Reshaping a nanobody against a bacterial NUDIX hydrolase

The starting design is a nanobody that sets its three binding loops against the strands and a neighbouring helix of a bacterial NUDIX hydrolase. Every structure and binding outcome here is computed, and none is measured.

Target: MKTRRHTSSGGVIYKAKEDGIQVVLISHYNQRGKLIWCLPKGSVEKGESLQETAIREVREETGVFGRVLEKIGQIQYWFYSKEEETKIFKTVHFYLLEYLRGDEKDHDSEVDEARWVALQEAMGMLTHSSERTIMEKATRYLTAVYGQKIPVPSVKVENILPNDTDNSSTI

Starting nanobody: QVQLAESGGGLVQPGGSLRLSCSASGGISSSNAMGWYRQAPGKQRELVASIAVRTRPITNYADSVKGRFTISRDNVEKRVYLEMNNLKPEDTAVYYCNAKYIADSYWGQGTQVTVSS

Modelled complex:
């Protein structure tokens, strides 16, 4: 069986407001037509650093511009590409970005919606458990940096997903 | 790895002032959050003040020290300072320098501050 490696980079881009911290999530429909909420990310291009990829992919998928502050972590998984008949070891690197400018309405056409959401709400919206782990690390850090004076909204139950296994084969 | 060294602690009378300094070495960048925590005997370690450099600097203070303590940071020298004015006996504690990263937190050895007549 053929194997290959695939590397992506993306981020949690945030802005701090008087009433709390917001982050941008994106939505798209997977190959089964199900709406997926996820972090912006994409393939590393030749000659591009992981940080440059994160900035570019966040800009392209969300319409907003940020600067990299720090690496949050990475997720890794195997999936099988039926089209390539190849087992792919995928690594996605995630960075924390500070919002500088831009408008989420300017997201690219492959994204259904780019939305600023409250930091706590983001946990319940993310489809995949591995990305929730990334968001949890970002949340812990941002809460510490901004202190406990920034309110954390109550978690709504409307988007609790019964299956949180990270076994997506999209891309 | 990050190494932190505190200085400036000591014994002071109520109403007095002290300046704590923390030097940092290793991989600390200007975007990291640094700060001061304190722990009195038998109590939990608590945040005193923190500072992070972003597009606009972010500072936080414990309510008990607001208006009396000022945190500042010298990113060129990789130092963080805590100016402590109008000190009270309840400020008596071991003061720890902290550098907070997403994956890790780093702590100094601590410096004793004692406020008594």
């Amino acid at each position: 069986m053929k194997t290959r490696r695939h590397t992506s980079s993306g981020g949690v881009i945030y802005k701090a407001k008087e009433d709390g911290i917001q982050v941008v999530l994106i939505s798209h429909y997977n190959q089964r037509g199900k709406l997926i909420w996820c972090l912006p990310k994409g393939s590393v291009e030749k000659g591009e650093s992981l940080q440059e990829t994160a900035i570019r992919e966040v800009r392209e998928e969300t319409g907003v511009f940020g600067r990299v502050l720090e690496k949050i972590g990475q997720i890794q998984y195997w999936f099988y590409s039926k089209e390539e008949e190849t087992k792919i070891f995928k690594t996605v690197h995630f960075y924390l970005l500070e919002y500088l400018r831009g408008d989420e309405k300017d997201h690219d056409s492959e994204v259904d919606e780019a939305r600023w959401v409250a930091l706590q709400e983001a946990m319940g919206m993310l489809t995949h458990s591995s990305e929730r782990t990334i968001m949890e690390k970002a949340t812990r850090y941002l809460t510490a940096v901004y202190g406990q004076k920034i309110p954390v909204p109550s978690v709504k139950v409307e988007n609790i997903l019964p299956n949180d296994t990270d076994n997506s084969s999209t891309i | 790895q990050v190494q932190l060294a505190e200085s400036g602690g000591g014994l002071v009378q109520p109403g007095g002032s002290l300046r704590l300094s923390c030097s940092a070495s290793g991989g600390i960048s200007s975007s990291n959050a640094m700060g001061w925590y304190r722990q009195a005997p038998g109590k939990q370690r608590e945040l005193v003040a923190s500072i992070a450099v972003r597009t606009r600097p972010i500072t936080n203070y414990a309510d008990s020290v607001k208006g009396r303590f000022t945190i500042s940071r010298d990113n060129v020298e990789k130092r963080v300072y805590l100016e402590m004015n109008n000190l009270k006996p309840e400020d008596t504690a071991v003061y720890y320098c902290n550098a907070k990263y997403i994956a890790d937190s780093y702590w100094g050895q601590g410096t004793q501050v004692t406020v008594s007549s």

Numbering is sequential along each chain, not by an antibody scheme. In the binder's CDR3, Ile102 packs against target Glu70, Ile72, Leu96, Lys137 and Tyr141, and its backbone hydrogen-bonds to Glu70. In CDR2, Arg54 hydrogen-bonds to target Tyr14 and Tyr141, and Thr55 to target Glu98. Ser31 of CDR1 rests on target Leu69. Each trial alters the template, the best design so far.

Problem: Say we engineer Thr55Ile and Ala103Leu into the binder. Gain, loss, or no real change in predicted binding?

Solution: A large loss. The variant has no reliable pose. Isoleucine lacks the hydroxyl that Thr55 offers target Glu98, which may matter, but so may the added bulk at position 103, beside target Glu70.

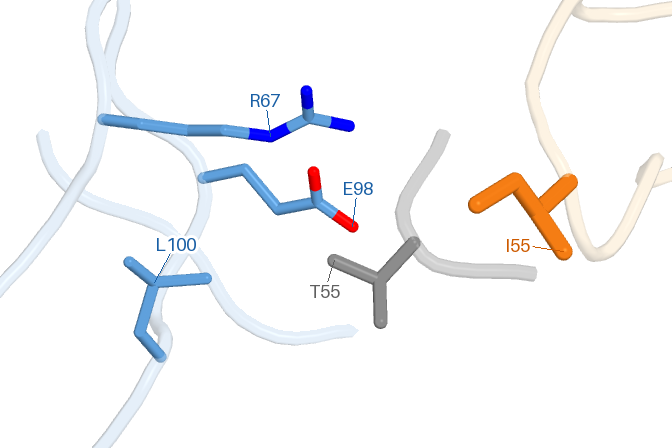
Thr55Ile overlaid on the earlier pose near target Arg67 and Glu98, with the old side chain gray, the new orange and target residues blue. Each close-up shows one of several predicted models, with close polar atoms joined by dashes; some don't hold up in repeat predictions, and the text doesn't count them.

Problem: Is the Ala52Leu variant predicted to bind more strongly than the template?

Solution: No, about equally. In CDR2, Ala52 only grazes target Val145, while leucine packs against Val145 and Tyr146. However, the pose shifts and hydrogen bonds to target Tyr141 and Val145 disappear, perhaps cancelling the benefit.

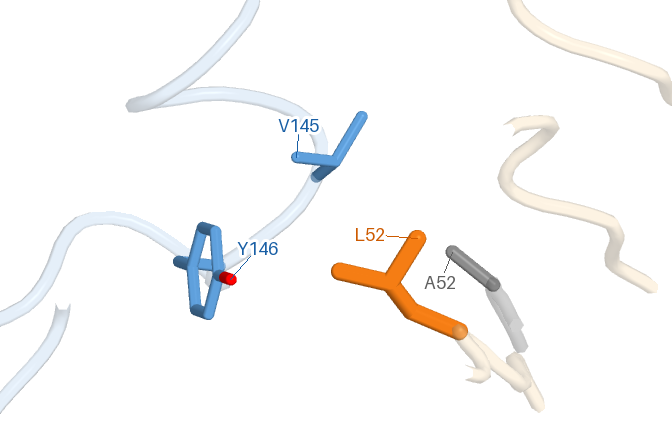
Ala52Leu beside target Val145 and Tyr146.

Problem: Does Ser50Glu favour or disfavour modelled binding?

Solution: It strongly disfavours it. Ser50 in CDR2 has no lasting contact with the target, and the variant cannot be placed confidently, so contacts leave this unexplained.

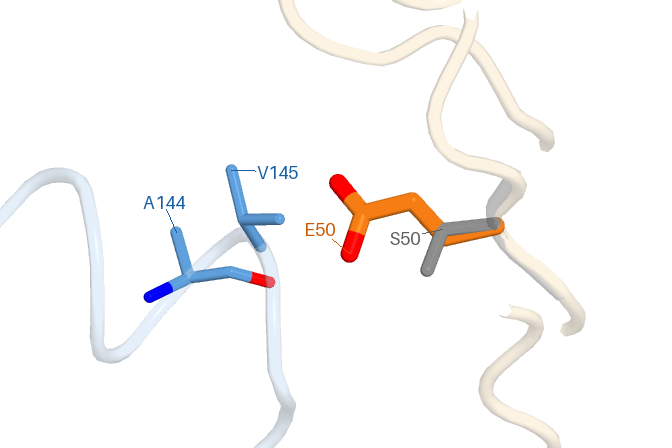
Ser50Glu overlaid on the earlier pose near target Ala144 and Val145.

Problem: Suppose we introduce Asn32Tyr and Arg54Tyr. Does predicted binding rise, fall or hold?

Solution: It falls sharply, leaving no dependable pose. Asn32 in CDR1 only brushes the target, whereas Arg54 both hydrogen-bonds and packs against target Leu69 and Glu98. Either new ring could be hard to accommodate.

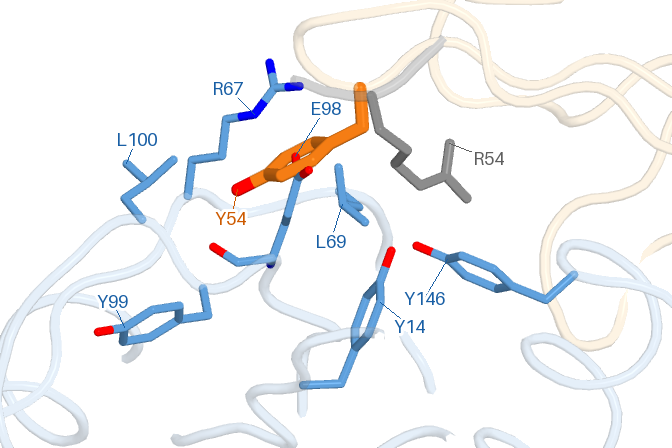
Arg54Tyr overlaid on the earlier pose near target Tyr14, Leu69 and Glu98.

Problem: Is a variant with Thr55Ser and Tyr101Thr a stronger predicted binder?

Solution: Yes, stronger, and both substitutions join the template. Position 55 gives up its hydrogen bonds to target Glu98, and position 101 in CDR3 its packing against target Glu70. Target Tyr141 switches hydrogen-bond partners from binder Arg54 to Asn32. These lighter contacts do not readily explain the gain, and neither substitution can take sole credit.

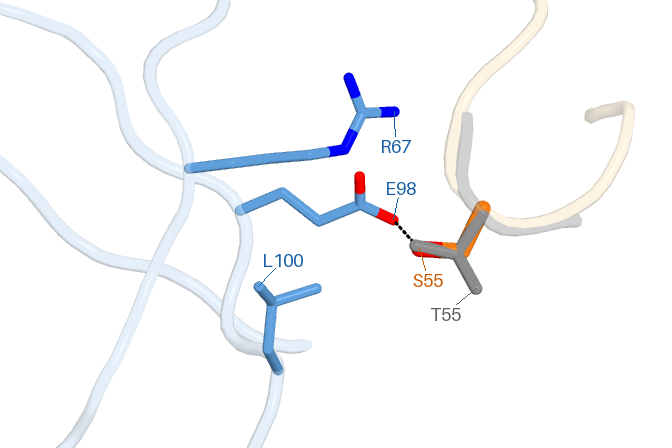
Thr55Ser beside target Arg67 and Glu98.

Problem: Do Ser31Leu and Ser55Ala together favour or disfavour computed binding?

Solution: They heavily disfavour it, and the pose becomes uncertain. In this template Ser31 lightly touches target Leu69 and Tyr141, and Ser55 target Arg67 and Glu98. Both hydroxyls go at once, so their roles cannot be separated.

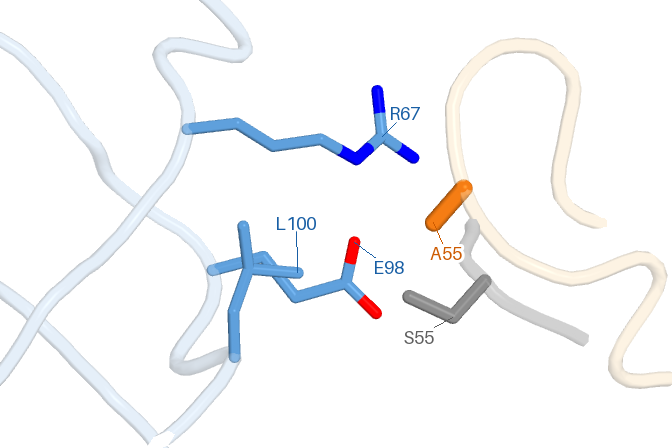
Ser55Ala overlaid on the earlier pose near target Arg67 and Glu98.

Problem: Say we build in Arg54Ile. Gain, loss, or no real change in expected binding?

Solution: A gain, and it is carried forward. Isoleucine loses arginine's hydrogen bond to target Tyr14 but still packs against Leu69 and Glu98, and adds Tyr146. Binder Ala33 and Ala52 now settle against the target helix. A compact hydrophobic side chain may suit this partly nonpolar patch better than a long charged one.

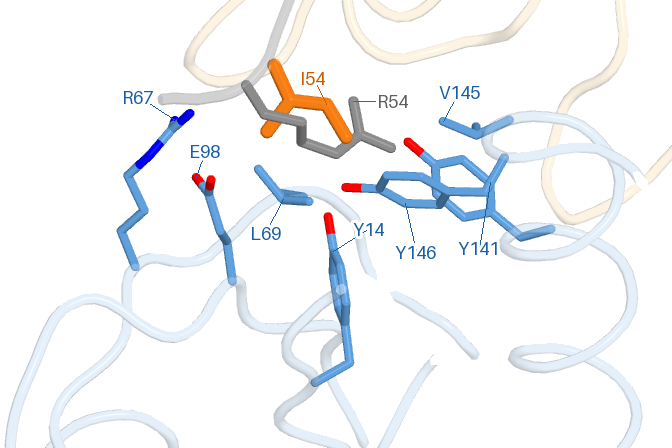
Arg54Ile among target Tyr14, Leu69, Glu98 and Tyr146.

Problem: Is the Asn32Leu variant modelled as a stronger binder than the template?

Solution: No, far weaker. Asn32 here hydrogen-bonds to target Glu70, while leucine merely skims Tyr141, and neighbouring binder Ala33 loses its packing against the helix. The two side chains are similar in size, which suggests the polar amide is what counts.

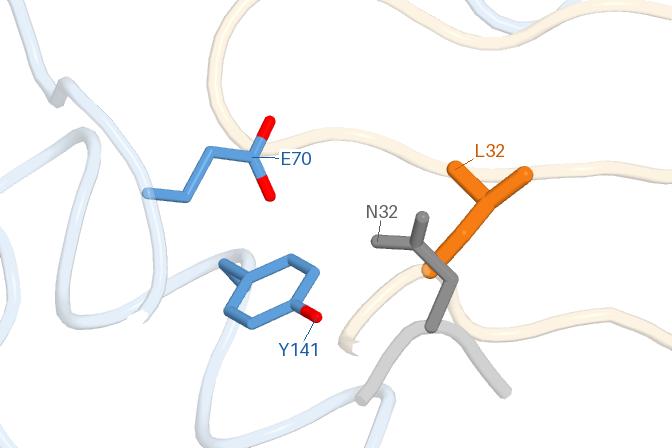
Asn32Leu beside target Glu70 and Tyr141.

Problem: Does Ser31Leu alone favour or disfavour predicted binding?

Solution: It greatly disfavours it, with no trustworthy pose. Ser31 now hydrogen-bonds to target Tyr141 through both backbone and side chain, and leucine replaces the hydroxyl with bulk. This substitution could also account for the earlier loss alongside Ser55Ala.

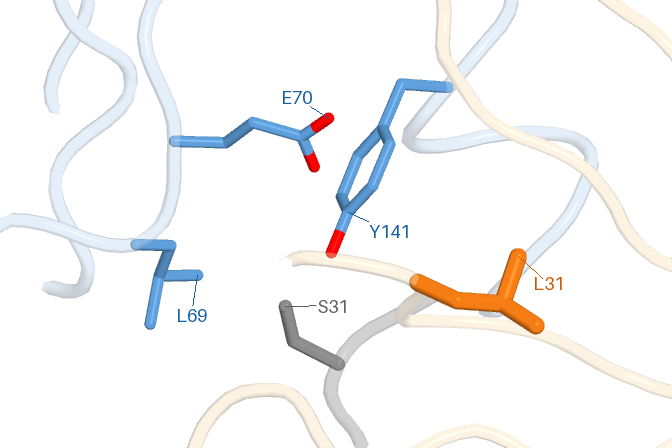
Ser31Leu overlaid on the earlier pose near target Leu69, Glu70 and Tyr141.

Problem: Suppose we combine Ile54Val and Ser55Arg. Does computed binding rise, fall or hold?

Solution: It roughly holds, and the template stays. In a shifted pose, valine keeps contact with target Glu98 but loses Leu69 and Tyr146. Arginine turns serine's hydrogen bond to Glu98 into a salt bridge, yet sits near the like charge of target Arg67. These effects may balance.

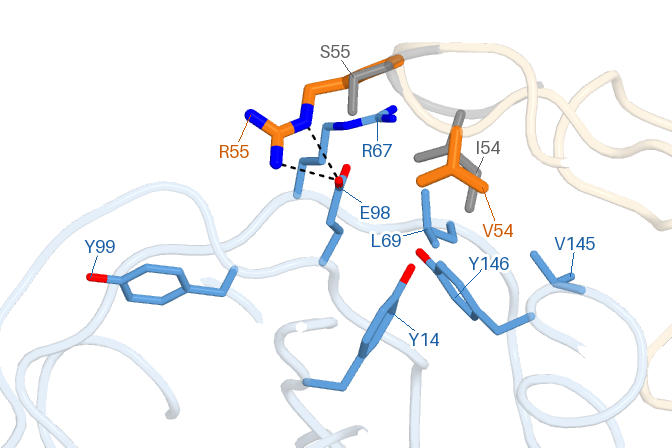
Ile54Val and Ser55Arg near target Arg67, Leu69 and Glu98, with the old binder overlaid on the new pose.

Problem: Is the Ala33Pro variant expected to bind more strongly?

Solution: Yes, and it becomes the template. In CDR1, Ala33 packs against target Ala144 and Val145, whereas proline lies against Tyr141 and Val145. Binder Asn32 regains its hydrogen bond to Tyr141, and binder Ile102 its contact with target Leu96. The proline ring may both add packing surface and steady the loop.

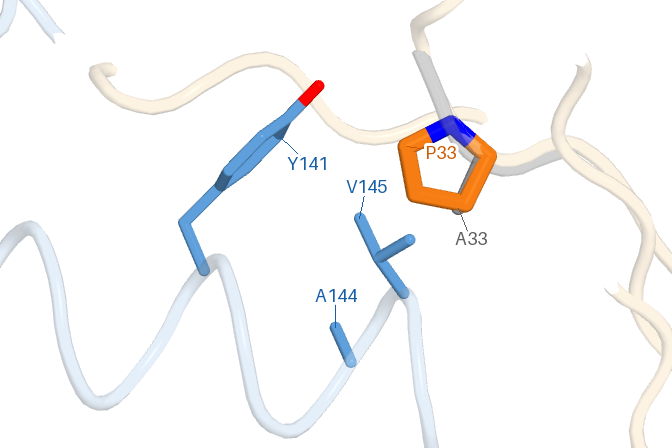
Ala33Pro near target Tyr141, Ala144 and Val145, with the old binder overlaid on the new pose.

Problem: Do Thr59Ala and Ile102Ser favour or disfavour modelled binding?

Solution: They strongly disfavour it, and no convincing pose emerges. Thr59 in CDR2 has no steady contact, so suspicion falls on position 102, where serine is probably too small and polar for the pocket around target Ile72 and Leu96.

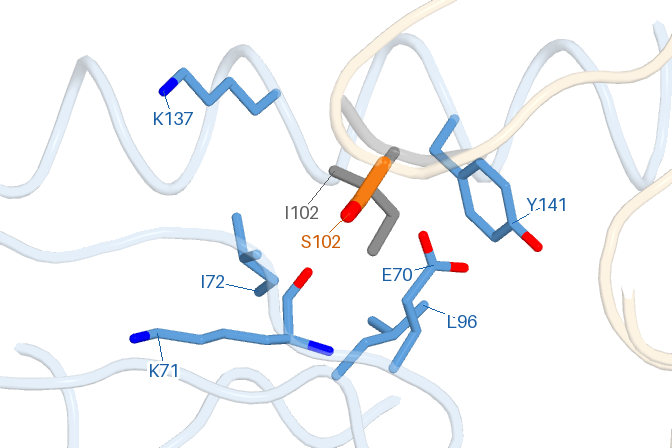
Ile102Ser overlaid on the earlier pose near target Ile72, Leu96 and Tyr141.

Problem: Say we make Pro33Ala and Thr101Phe. Gain, loss, or no real change in predicted binding?

Solution: A loss. Phenylalanine packs against target Glu70, which threonine only grazes, but alanine hardly reaches target Tyr141 and Val145, and binder Asn32 loses its bond to Tyr141. That fits proline's earlier benefit, though phenylalanine may share the blame.

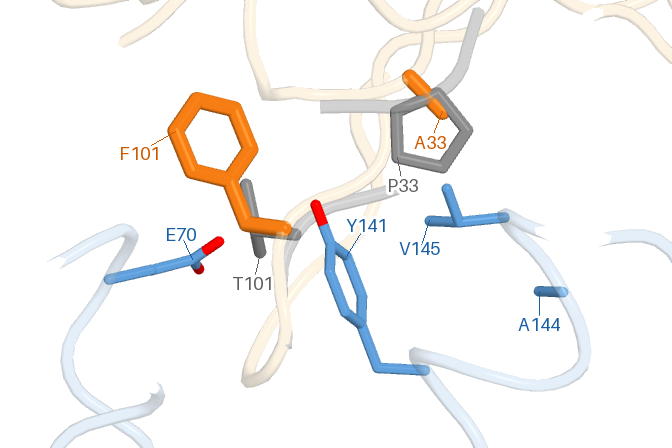
Pro33Ala and Thr101Phe beside target Glu70, Tyr141 and Val145.

Problem: Is the Arg56His variant a stronger predicted binder than the template?

Solution: No, about equivalent, and it is not kept. Neither side chain at this CDR2 position engages the target consistently, which probably explains the indifference.

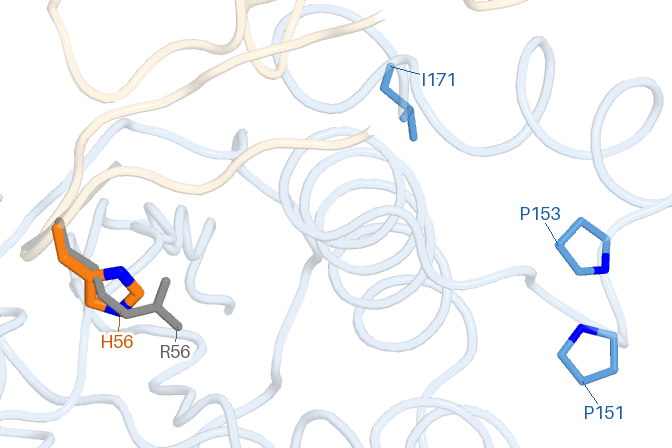
Arg56His with target Pro151, Pro153 and Ile171.

Problem: Does Ile54Met favour or disfavour computed binding?

Solution: It disfavours it. Methionine keeps target Leu69 and reaches Val145, but loses isoleucine's packing against Glu98 and its backbone hydrogen bond to target Arg67. Binder Ser55 adds a backbone bond to Glu98, apparently too little to compensate. Branched shape seems to matter beyond hydrophobicity.

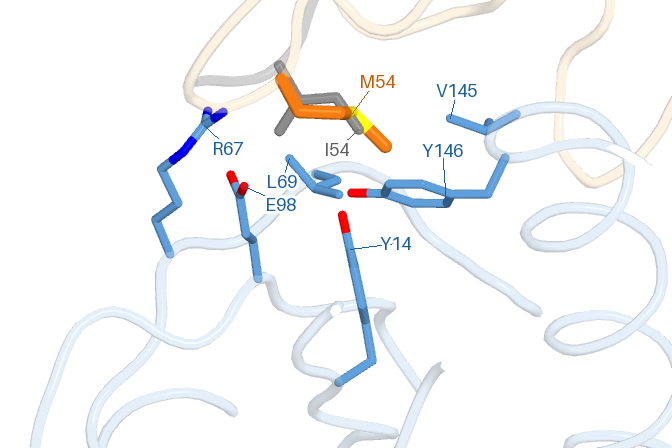
Ile54Met among target Arg67, Leu69, Glu98 and Val145.

Problem: Suppose we introduce Ala52Gly and Ile102Thr. Does expected binding rise, fall or hold?

Solution: It falls steeply, without a reliable pose. Threonine branches like isoleucine but would bring less bulk and a hydroxyl to the pocket. Glycine removes a light touch on target Val145 and may loosen CDR2, so either could contribute.

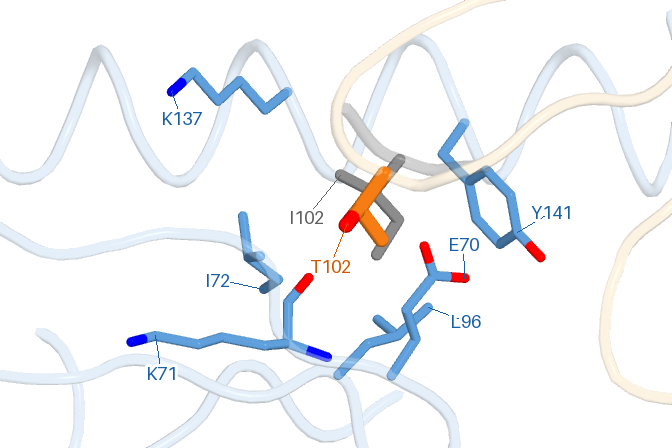
Ile102Thr overlaid on the earlier pose near target Ile72, Leu96 and Tyr141.

Problem: Is a variant with Thr59Lys and Ile102Asn predicted to bind more strongly?

Solution: No, far more weakly, and its placement is uncertain. Thr59 has no stable contact to lose, while asparagine would put an amide where Ile102 meets target Ile72 and Leu96. The latter is the likelier cause, though it is not isolated.

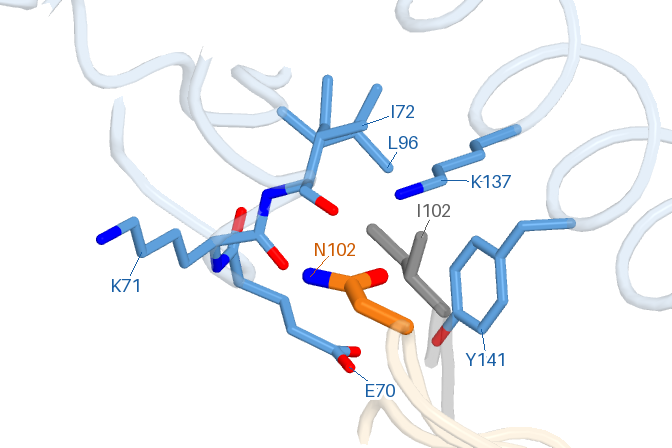
Ile102Asn overlaid on the earlier pose near target Ile72, Leu96 and Tyr141.

Problem: Does Ser55Arg alone favour or disfavour modelled binding?

Solution: Neither, it seems, so serine stays. A salt bridge again replaces the hydrogen bond to target Glu98, and repulsion from target Arg67 plausibly offsets it.

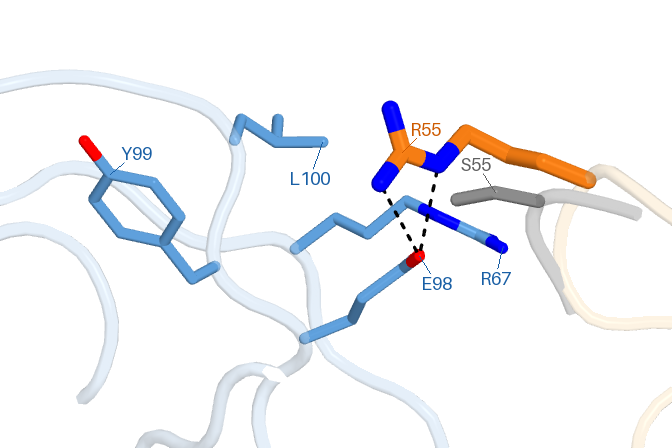
Ser55Arg near target Arg67 and Glu98, with the old binder overlaid on the new pose.

The best design carries Ala33Pro, Arg54Ile, Thr55Ser and Tyr101Thr. Its predicted binding is far better than the starting design's, and its interface is modelled with confidence.

Final nanobody: QVQLAESGGGLVQPGGSLRLSCSASGGISSSNPMGWYRQAPGKQRELVASIAVISRPITNYADSVKGRFTISRDNVEKRVYLEMNNLKPEDTAVYYCNAKTIADSYWGQGTQVTVSS

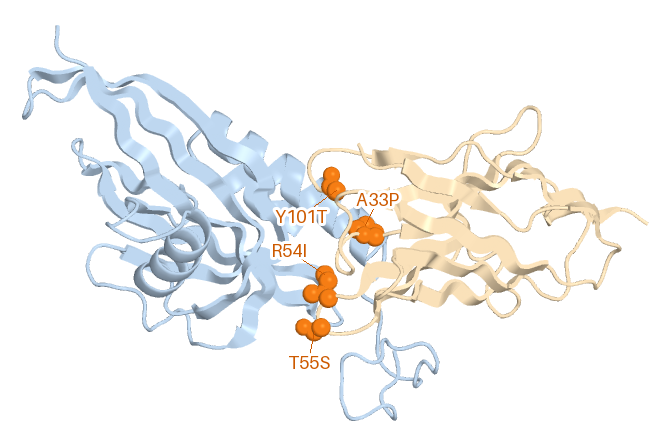
The final complex, with the target pale blue, the binder pale orange and side chains that differ from the start as orange spheres.

The predictions favour a binder anchored by hydrophobic Ile102 among target Ile72, Leu96 and Tyr141. In CDR1 they favour small, polar Ser31 and Asn32 for hydrogen bonds around target Tyr141 and Glu70, with Pro33 against the helix. In CDR2 they favour a compact, branched hydrophobe at position 54 beside target Leu69, while serine or arginine at 55 can partner target Glu98. Binder Ile58, Asn60 and Lys100 also hold the helix, but are untested.

The predictions argue against leucine at binder position 31 or 32, glutamate at 50, methionine at 54 and, judging only from paired substitutions, polar residues at 102. An added contact is no guarantee of better predicted binding, particularly when it costs hydrogen bonds elsewhere or brings like charges together.